Biochemist: The target is the GTP-eEF1A C-terminal domain-containing protein from Burkholderiaceae bacterium, perhaps only one domain of it.
Target sequence: MNKDSHLKASSELNVNIAWLDREAFNPKKKYILRQGTTETFAKLTVDSKIDLETLEDYKSSEMRMNEIGYATLKMAKPILNDDYTYINKLGALVLIDPITHQTSAALMIKG
Starting nanobody, the first reference, numbered like the target straight along the chain: QVQLVESGGGLVQPGRSLRLSCAASGYSGGFPLMAWYRQAPGKQRELVASITISGKTYYADSVKGRFTISRDNGKNTVYLQMNSLKPEDTAVYYCNVFKSRYWGQGTQVTVSS

Backbone model:
Amino acid sequence: MNKDSHLKASSELNVNIAWLDREAFNPKKKYILRQGTTETFAKLTVDSKIDLETLEDYKSSEMRMNEIGYATLKMAKPILNDDYTYINKLGALVLIDPITHQTSAALMIKG
Amino acid sequence: QVQLVESGGGLVQPGRSLRLSCAASGYSGGFPLMAWYRQAPGKQRELVASITISGKTYYADSVKGRFTISRDNGKNTVYLQMNSLKPEDTAVYYCNVFKSRYWGQGTQVTVSS
């Protein structure tokens, strides 16, 4: 049993996230993080959401269509050197549903 | 790195209009949230308007009804149409993506009679 070490695979990203999928975020899924031809499984944790009218963060672990907030990705493969640099240089990241292959979210690495 | 270039500022008389543009480069995807901020001398930077990737907008009370934020699909460009300008709108205007630390040099808007 090594599920915790897999989730702690020495790499994680803090991201700004916009949810695009009609299906809400499912915390039990390992989504696919993609930029260009680079893909890895990633587990998403929603840290907070943004109220667009106040720009205040509010606590939530849920994420539904058109919602925007902050999240943490824990990647199955470490990308501390090349993949981090590659992802940053190539811009936006997307999250893909591993079953439907729909784009679930647009991401931006939090600076 | 993400680079932001604001343009369209200038010196105008009260009641006139300006249209600001901000081109984001070095990033091929769509930004989840784009926004305009402004900073007047001696004041803190304040949010003016924001727009999500799906087109939902928000405006500060001080500009609501006078300013319109929009974005161009696929160009990573955000605009601010500023109508009925007042001296209180004088500031350097900055665009930003998702409250990030990435800032451009801004564009000066001066409203003076």
Nobody has measured binding here; the structures and effects we discuss all come from a structure prediction model. In the first trial, Y27I in CDR1 is paired with Y58Q in CDR2. Is the Y27I/Y58Q variant going to bind the target worse?

Structural biologist: No, about equally, by the prediction, so the starting design remains the reference. There, the binder's Y27 side chain hydrogen-bonds to the backbone of the target's L107 and packs against M108. I27 gives that up and only comes near L20, V94 and A106. Binder Y58 packs on the target's L52 and E53 and hydrogen-bonds to the backbone of E53. Q58 still packs on E53 and hydrogen-bonds to the backbone of both residues. The whole pose shifts as well, with contacts gained and lost elsewhere. Glutamine's polar side chain may help offset what is lost at 27, but the pair can't be separated.

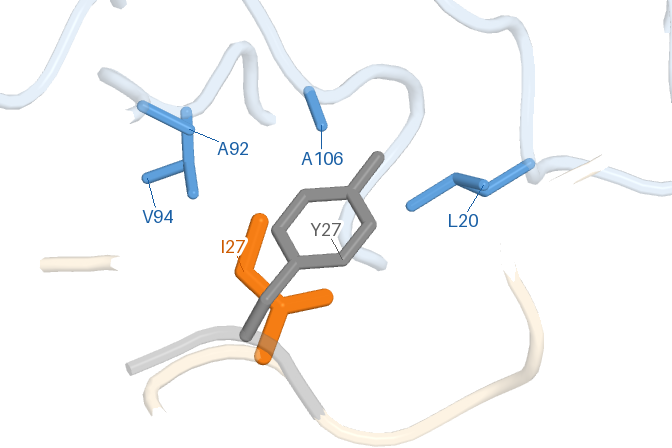
Close-up of Y27I, with the old side chain gray, the new one orange and target residues L20, A92, V94 and A106 blue; the old binder is laid onto the new pose. The close-ups each come from a single predicted structure, whose polar contacts are dashed; the description keeps to bonds found in a majority of the models.

Biochemist: Next, S54T in CDR2. Assume S54T were introduced. Is binding to the target predicted to drop?

Structural biologist: No, it's predicted to stay level, and the reference doesn't change. S54 sits close to the target's N66 without making much of it, whereas T54 hydrogen-bonds to N66. Binder P32, over in CDR1, also picks up packing on M108. Both serine and threonine carry a hydroxyl, so the swap is chemically mild, which probably accounts for the small effect.

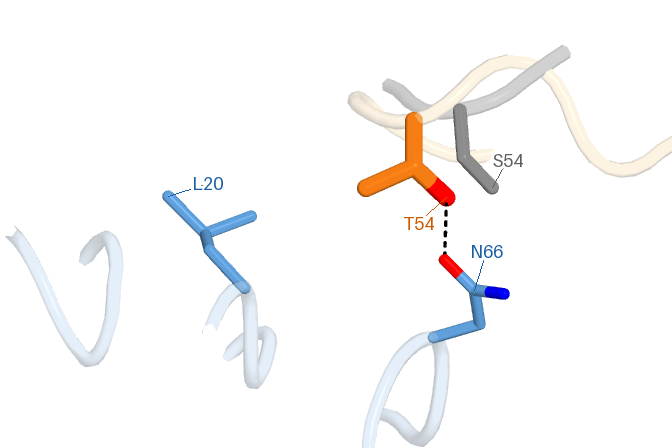
Close-up of S54T, with target residues L20 and N66.

Biochemist: Now L33I in CDR1 together with Y58I in CDR2. Does L33I/Y58I make the binder–target association less stable?

Structural biologist: Yes, association is predicted to become less stable, so the starting design is still the reference. L33 has no steady contact with the target in that design, while I33 packs on L55 and I68. At 58, isoleucine keeps the packing on E53 but loses L52 and the hydrogen bond to the E53 backbone. Y27's hydrogen bond to the L107 backbone goes too, as does T52's packing on L52 and I68. Isoleucine can't form a side-chain hydrogen bond, a likely part of the cost, though this pair alone doesn't show which mutation matters.

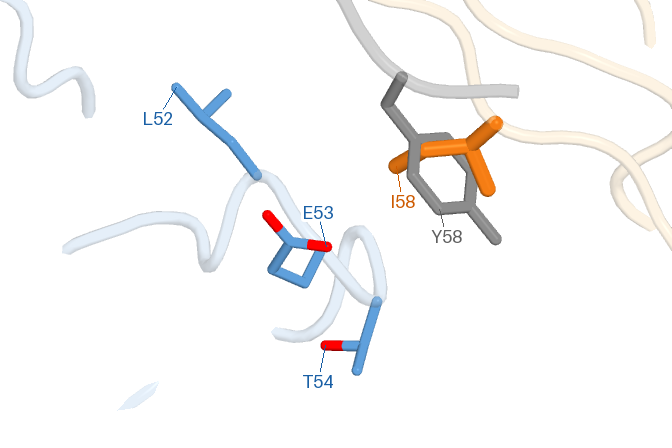
Close-up of Y58I, with target residues L52, E53 and T54.

Biochemist: K56F, also in CDR2. Is the K56F variant going to bind the target worse?

Structural biologist: No, about equally, according to the model, and the reference stays put. The binder's K56 merely approaches the target's L52. F56 packs on N66 instead, and P32 gains contact with M108. The lysine isn't pairing with any target acid, so losing its charge probably costs little, and the phenylalanine's new contact is with a polar residue.

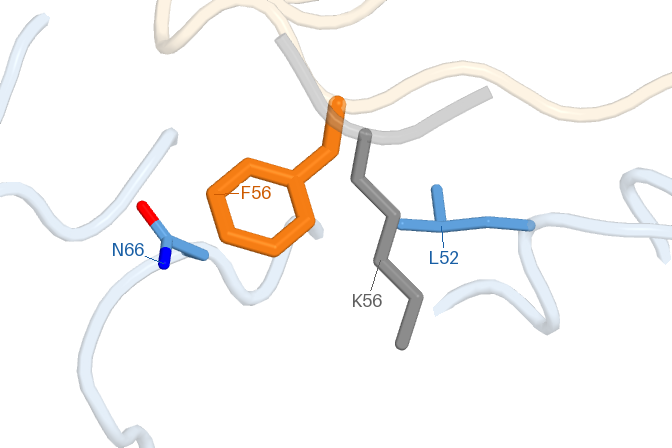
Close-up of K56F, with target residues L52 and N66.

Biochemist: Then Y58I by itself. Assume Y58I were introduced. Is binding to the target predicted to drop?

Structural biologist: Yes, it's predicted to drop, and the starting design remains the reference. Here the mutation stands alone, so the loss belongs to position 58. Y58 packs on the target's L52 and E53 and hydrogen-bonds to the E53 backbone. With I58 the model doesn't settle on a trustworthy placement, so its new contacts can't be read. The likeliest reason is that isoleucine puts a purely greasy side chain beside an acidic residue and has no polar group to offer.

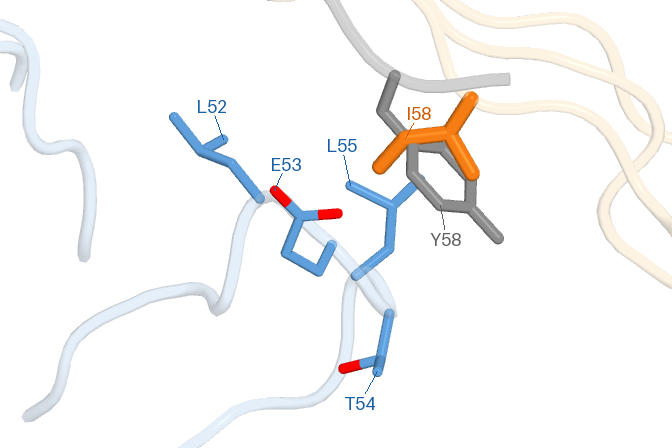
Close-up of Y58I, with target residues L52, E53, T54 and L55.

Biochemist: Staying in CDR2, S50G comes with T52N. Does S50G/T52N make the binder–target association less stable?

Structural biologist: Yes, much less stable in the prediction, and the reference is unchanged. S50 only approaches the target's L52, while T52 packs on L52 and I68. Again the variant has no reliable pose, so the contacts can't explain the size of the loss. One plausible factor is that asparagine is more polar than threonine and suits those two greasy neighbors less well. Glycine may contribute too.

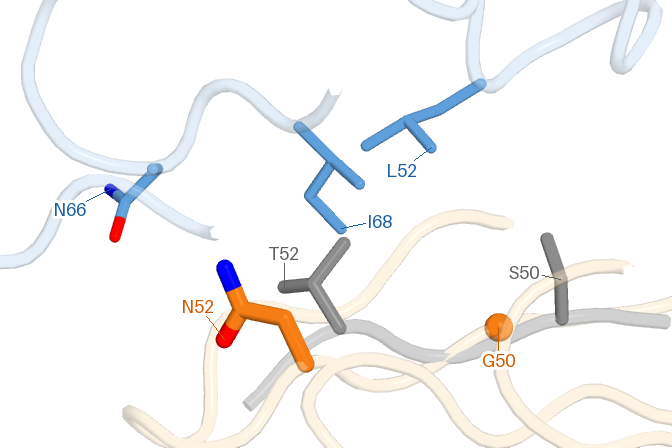
Close-up of S50G and T52N, with target residues L52, N66 and I68.

Biochemist: Back to CDR1 for P32L. Is the P32L variant going to bind the target worse?

Structural biologist: No, better, the model predicts, and P32L becomes the new reference. P32 packs on the target's A18 alone. L32 reaches N16, I17, A18, A106 and M108, a mostly apolar patch. S28 also gains a hydrogen bond to the backbone of N88. A larger, flexible greasy side chain probably fills this patch better than proline does.

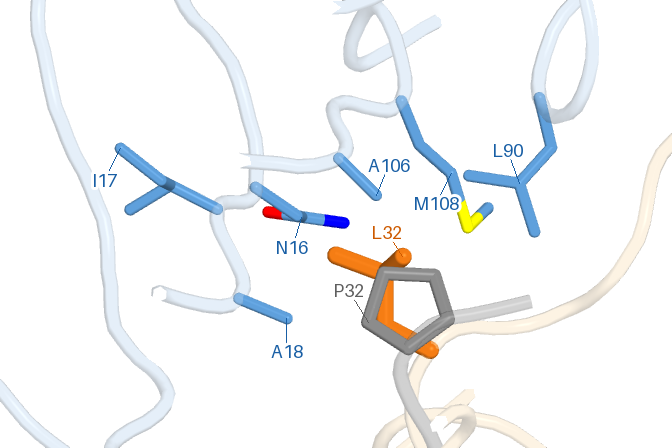
Close-up of P32L, with target residues N16, I17, A18, L90, A106 and M108.

Biochemist: On that L32 background, S28F in CDR1 and K99I in CDR3. Assume S28F/K99I were introduced. Is binding to the target predicted to drop?

Structural biologist: Yes, predicted to drop, so the P32L design is kept as the reference. F28 packs on the target's N88 but no longer hydrogen-bonds to its backbone. K99 is busier: it forms a salt bridge with D57, hydrogen-bonds to the L55 backbone and packs on L55. I99 has none of that and packs on N16 and M108 in a shifted pose. Losing a positive charge that faces an acid is a likely cost, although S28F may share the blame.

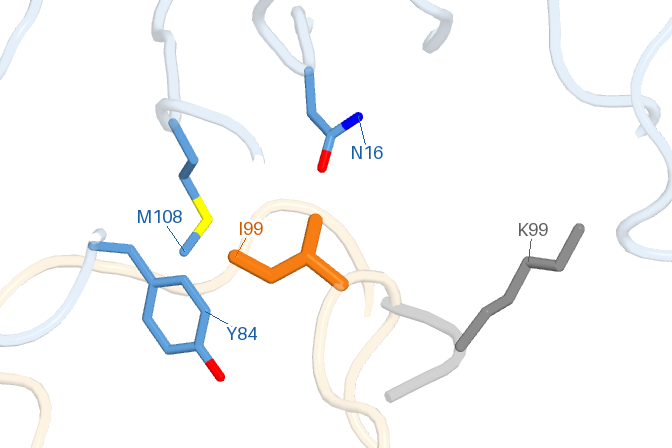
Close-up of K99I, with target residues N16, Y84 and M108; the old binder is laid onto the new pose.

Biochemist: I53T in CDR2 is next. Does I53T make the binder–target association less stable?

Structural biologist: Yes, association is predicted to become less stable, and the reference holds. The contacts don't explain it. I53 only skirts the target's A18, and T53 only skirts A18 and L20. Threonine is more polar than isoleucine, which may suit these apolar neighbors less, but that is a tentative reading.

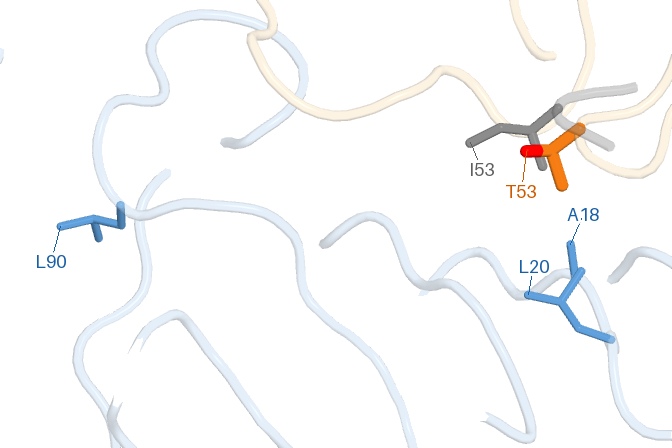
Close-up of I53T, with target residues A18, L20 and L90.

Biochemist: Two CDR1 neighbors change together now, L32V and L33I. Is the L32V/L33I variant going to bind the target worse?

Structural biologist: Yes, far worse, on the model's estimate. The P32L design is still the reference. L32 covers N16, I17, A18, A106 and M108 on the target, while V32 packs only on A18 and I68. Position 33 packs on L55 and I68 with either residue. Valine is greasy but shorter than leucine, so it probably leaves part of the patch uncovered. How much I33 adds to the loss isn't clear from this pair.

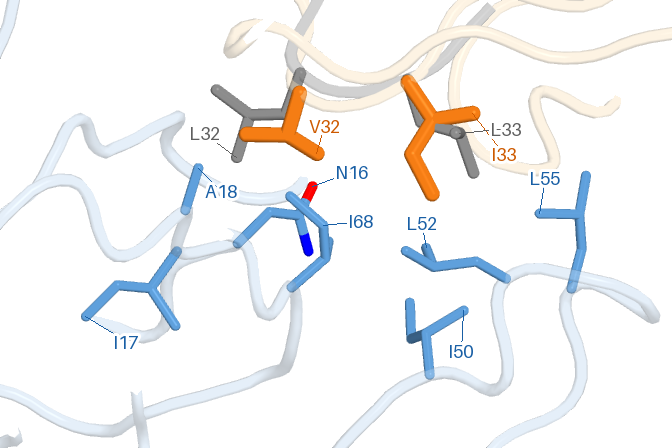
Close-up of L32V and L33I, with target residues N16, I17, A18, I50, L52, L55 and I68.

Biochemist: S28L and L32S, both in CDR1. Assume S28L/L32S were introduced. Is binding to the target predicted to drop?

Structural biologist: Yes, and the predicted drop is large, so nothing is carried forward. S32 is left with only glancing proximity to the target's N16, A18 and I68. L28 packs on M108 but gives up the serine's hydrogen bond to the N88 backbone. Some contacts appear, including a hydrogen bond from the G29 backbone to N16, yet they don't rescue the variant. A small polar serine is a poor match for the apolar patch under position 32, which probably weighs heavily, with an unknown share from S28L.

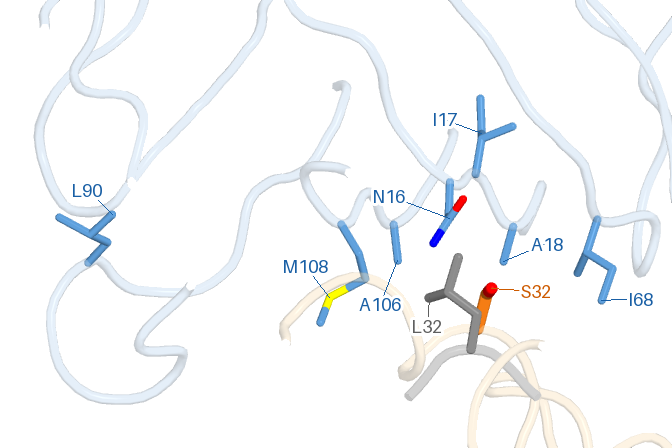
Close-up of L32S, with target residues N16, I17, A18, I68, L90, A106 and M108.

Biochemist: G29L in CDR1 plus F98T in CDR3. Does G29L/F98T make the binder–target association less stable?

Structural biologist: No, stability is predicted to be about the same, and the reference stays as it is. Position 29 has no steady target contact before or after. F98 packs on the target's N16, I50, I68 and Y70, whereas T98 keeps only N16. S28's hydrogen bond to the N88 backbone also disappears, while K99 gains packing on I50. The contacts lost look more serious than the outcome, and they don't explain why the variant holds level.

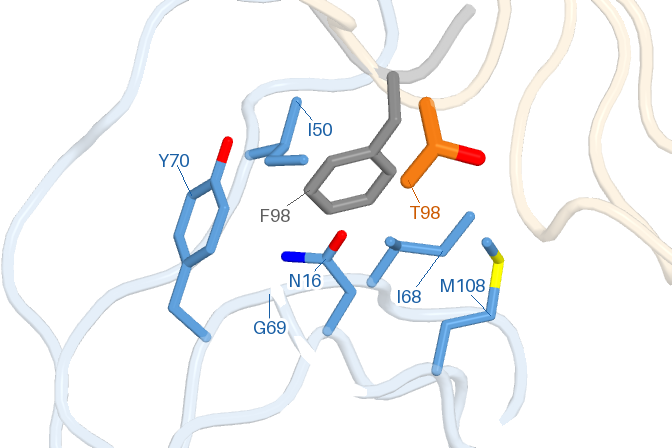
Close-up of F98T, with target residues N16, I50, I68, G69, Y70 and M108.

Biochemist: L32E in CDR1 with I53M in CDR2. Is the L32E/I53M variant going to bind the target worse?

Structural biologist: Yes, far worse, as predicted, so the P32L design continues as the reference. E32 retains packing on the target's A18 but loses N16, I17, A106 and M108. M53 has no steady contact. The pose shifts, and F98 moves onto I17 and M108. Placing a negative charge against a mostly greasy patch is the likely main problem, though I53M is present too.

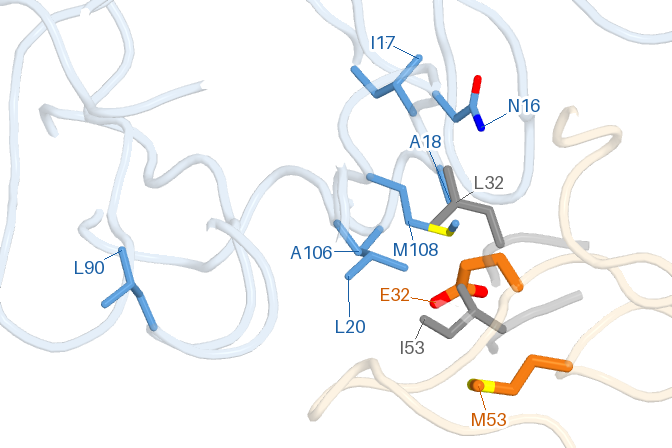
Close-up of L32E and I53M, with target residues N16, I17, A18, L20, L90, A106 and M108.

Biochemist: L33I alone, in CDR1. Assume L33I were introduced. Is binding to the target predicted to drop?

Structural biologist: Yes, it's predicted to drop, and the reference doesn't move. Leucine and isoleucine both pack on the target's L55 and I68, so the direct contacts look alike. Around them, F31 loses M108 and L32 trades A106 for I68, while S50 gains a hydrogen bond to the L52 backbone. The two side chains are equally greasy but differently shaped, so a subtle misfit is possible; the contacts don't settle it.

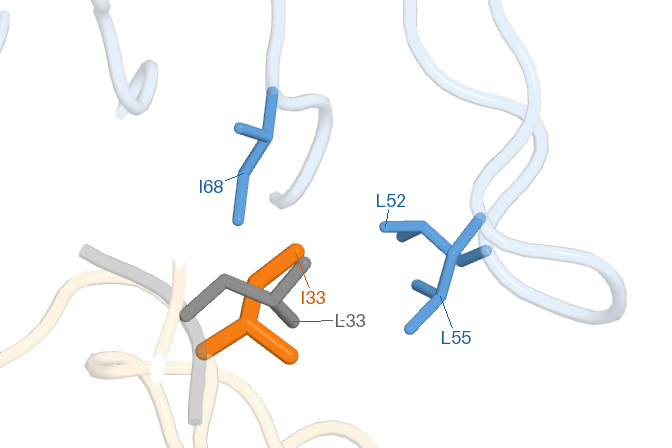
Close-up of L33I, with target residues L52, L55 and I68.

Biochemist: T52I and Y58T, both in CDR2. Does T52I/Y58T make the binder–target association less stable?

Structural biologist: No, association is predicted to become more stable, and this variant, which retains L32, is the new reference. T52 packs on the target's L52 and I68, while I52 packs on N66. At 58, tyrosine and threonine both pack on L52 and E53. Threonine is smaller but still has a hydroxyl, so it may suit the spot beside E53 where isoleucine doesn't. The gain belongs to the pair, since neither mutation is tested alone.

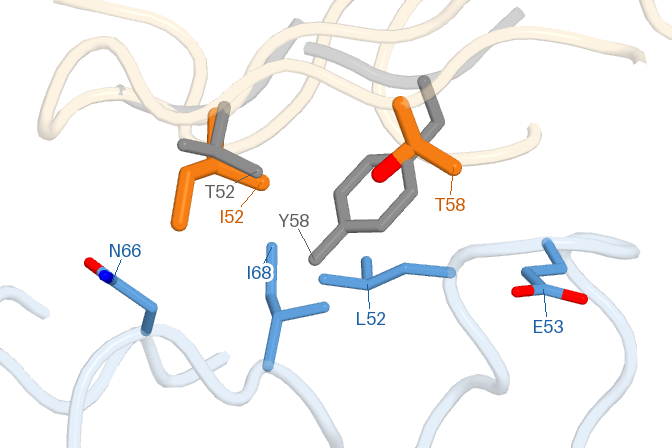
Close-up of T52I and Y58T, with target residues L52, E53, N66 and I68.

Biochemist: From there, Y27K in CDR1 and F98W in CDR3. Is the Y27K/F98W variant going to bind the target worse?

Structural biologist: No, better again in the prediction, and it becomes the reference. K27 gives up the tyrosine's packing on M108 and only comes near T85. W98 keeps the phenylalanine's packing on N16, I50, I68 and Y70, adds G69, and hydrogen-bonds to N16 and Y70. The G29 backbone also hydrogen-bonds to N16. Tryptophan is both larger than phenylalanine and able to hydrogen-bond, which is the likelier source of the gain, though Y27K arrives with it.

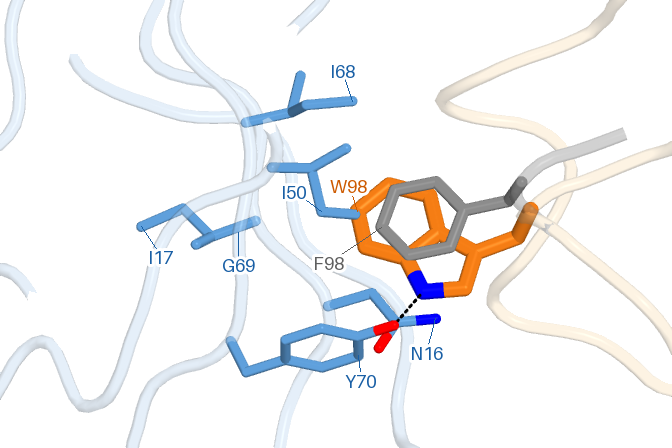
Close-up of F98W, with target residues N16, I17, I50, I68, G69 and Y70.

Biochemist: T58K in CDR2 and W98L in CDR3. Assume T58K/W98L were introduced. Is binding to the target predicted to drop?

Structural biologist: Yes, predicted to drop, so the K27/W98 design is still the reference. K58 does form a salt bridge with the target's E53 and packs on L52. L98, however, packs only on I50 and Y70 and loses both hydrogen bonds. K99 also loses its hydrogen bond to the L55 backbone. Leucine is smaller than tryptophan and has no polar group, so it probably gives up more than the new salt bridge returns.

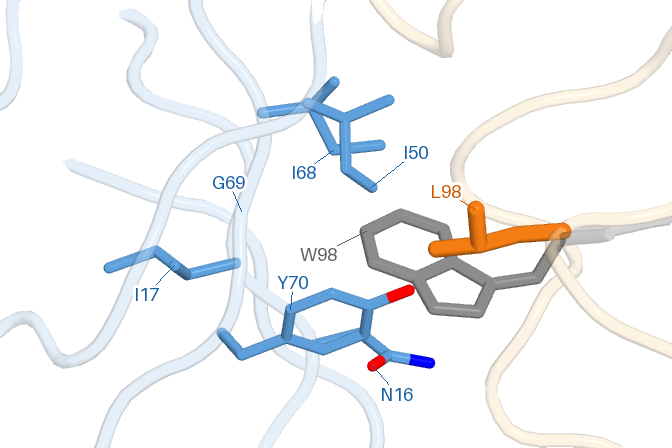
Close-up of W98L, with target residues N16, I17, I50, I68, G69 and Y70.

Biochemist: F31G and L32Y, side by side in CDR1. Does F31G/L32Y make the binder–target association less stable?

Structural biologist: Yes, far less stable by the prediction, and the reference stands. F31 packs on the target's I87, while G31 has only faint proximity to I87 and L90. Y32 remains well connected, touching A18, L90, A106, L107 and M108 and hydrogen-bonding to the L107 backbone, but it loses N16 and I17. Glycine has no side chain to replace the phenylalanine's greasy surface, a probable part of the loss. Y32 may add to it.

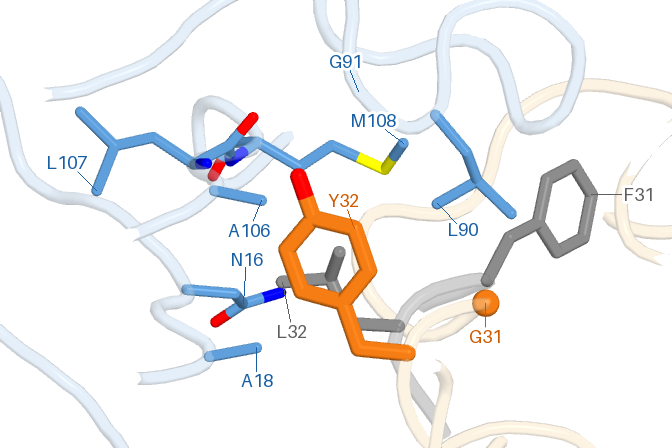
Close-up of F31G and L32Y, with target residues N16, A18, L90, G91, A106, L107 and M108.

Biochemist: Which design finishes as the best, and what does this target want from a binder?

Structural biologist: The best is the K27/W98 design, which differs from the start by Y27K, P32L, T52I, Y58T and F98W and is predicted to bind far better.
Final sequence: QVQLVESGGGLVQPGRSLRLSCAASGKSGGFLLMAWYRQAPGKQRELVASIIISGKTTYADSVKGRFTISRDNGKNTVYLQMNSLKPEDTAVYYCNVWKSRYWGQGTQVTVSS

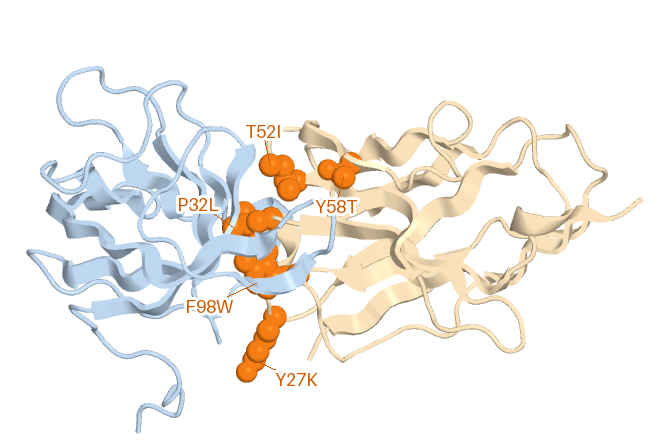
The whole final complex, with the target pale blue, the binder pale orange and the side chains that differ from the start shown as orange spheres.

Biochemist: And the lessons, position by position?

Structural biologist: The predictions favor leucine at 32 above all, on the patch formed by the target's N16, I17, A18, A106, L107 and M108. Proline is weaker there, and valine, serine, glutamate and tyrosine all appear in variants that fall far behind, each with a partner mutation. Keep leucine at 33 as well, over L55 and I68, because isoleucine alone is predicted to cost binding.

In CDR3, tryptophan at 98 looks best, combining broad packing with hydrogen bonds to N16 and Y70. The doubt is that F98T, paired with G29L, holds level. Lysine at 99 suits D57, and the one variant without it does worse, though S28F is there too.

In CDR2, position 58 sits beside L52 and E53 and seems to want a neutral side chain with some polarity. Threonine is in the best design and glutamine is tolerated in a pair, whereas isoleucine alone is unfavorable. Lysine comes out worse only alongside W98L, so it isn't settled. Isoleucine at 52 is favored, but only as tested with Y58T. Isoleucine at 53 is worth keeping, even though its contacts don't say why.

Positions 54 and 56 tolerate the single changes tried, and 27 accepts isoleucine or lysine within pairs. Phenylalanine at 31 is sensible to keep for its packing on I87, with the caution that its removal is tested only beside L32Y. Above all, avoid charge, small polar groups or lost bulk at 32.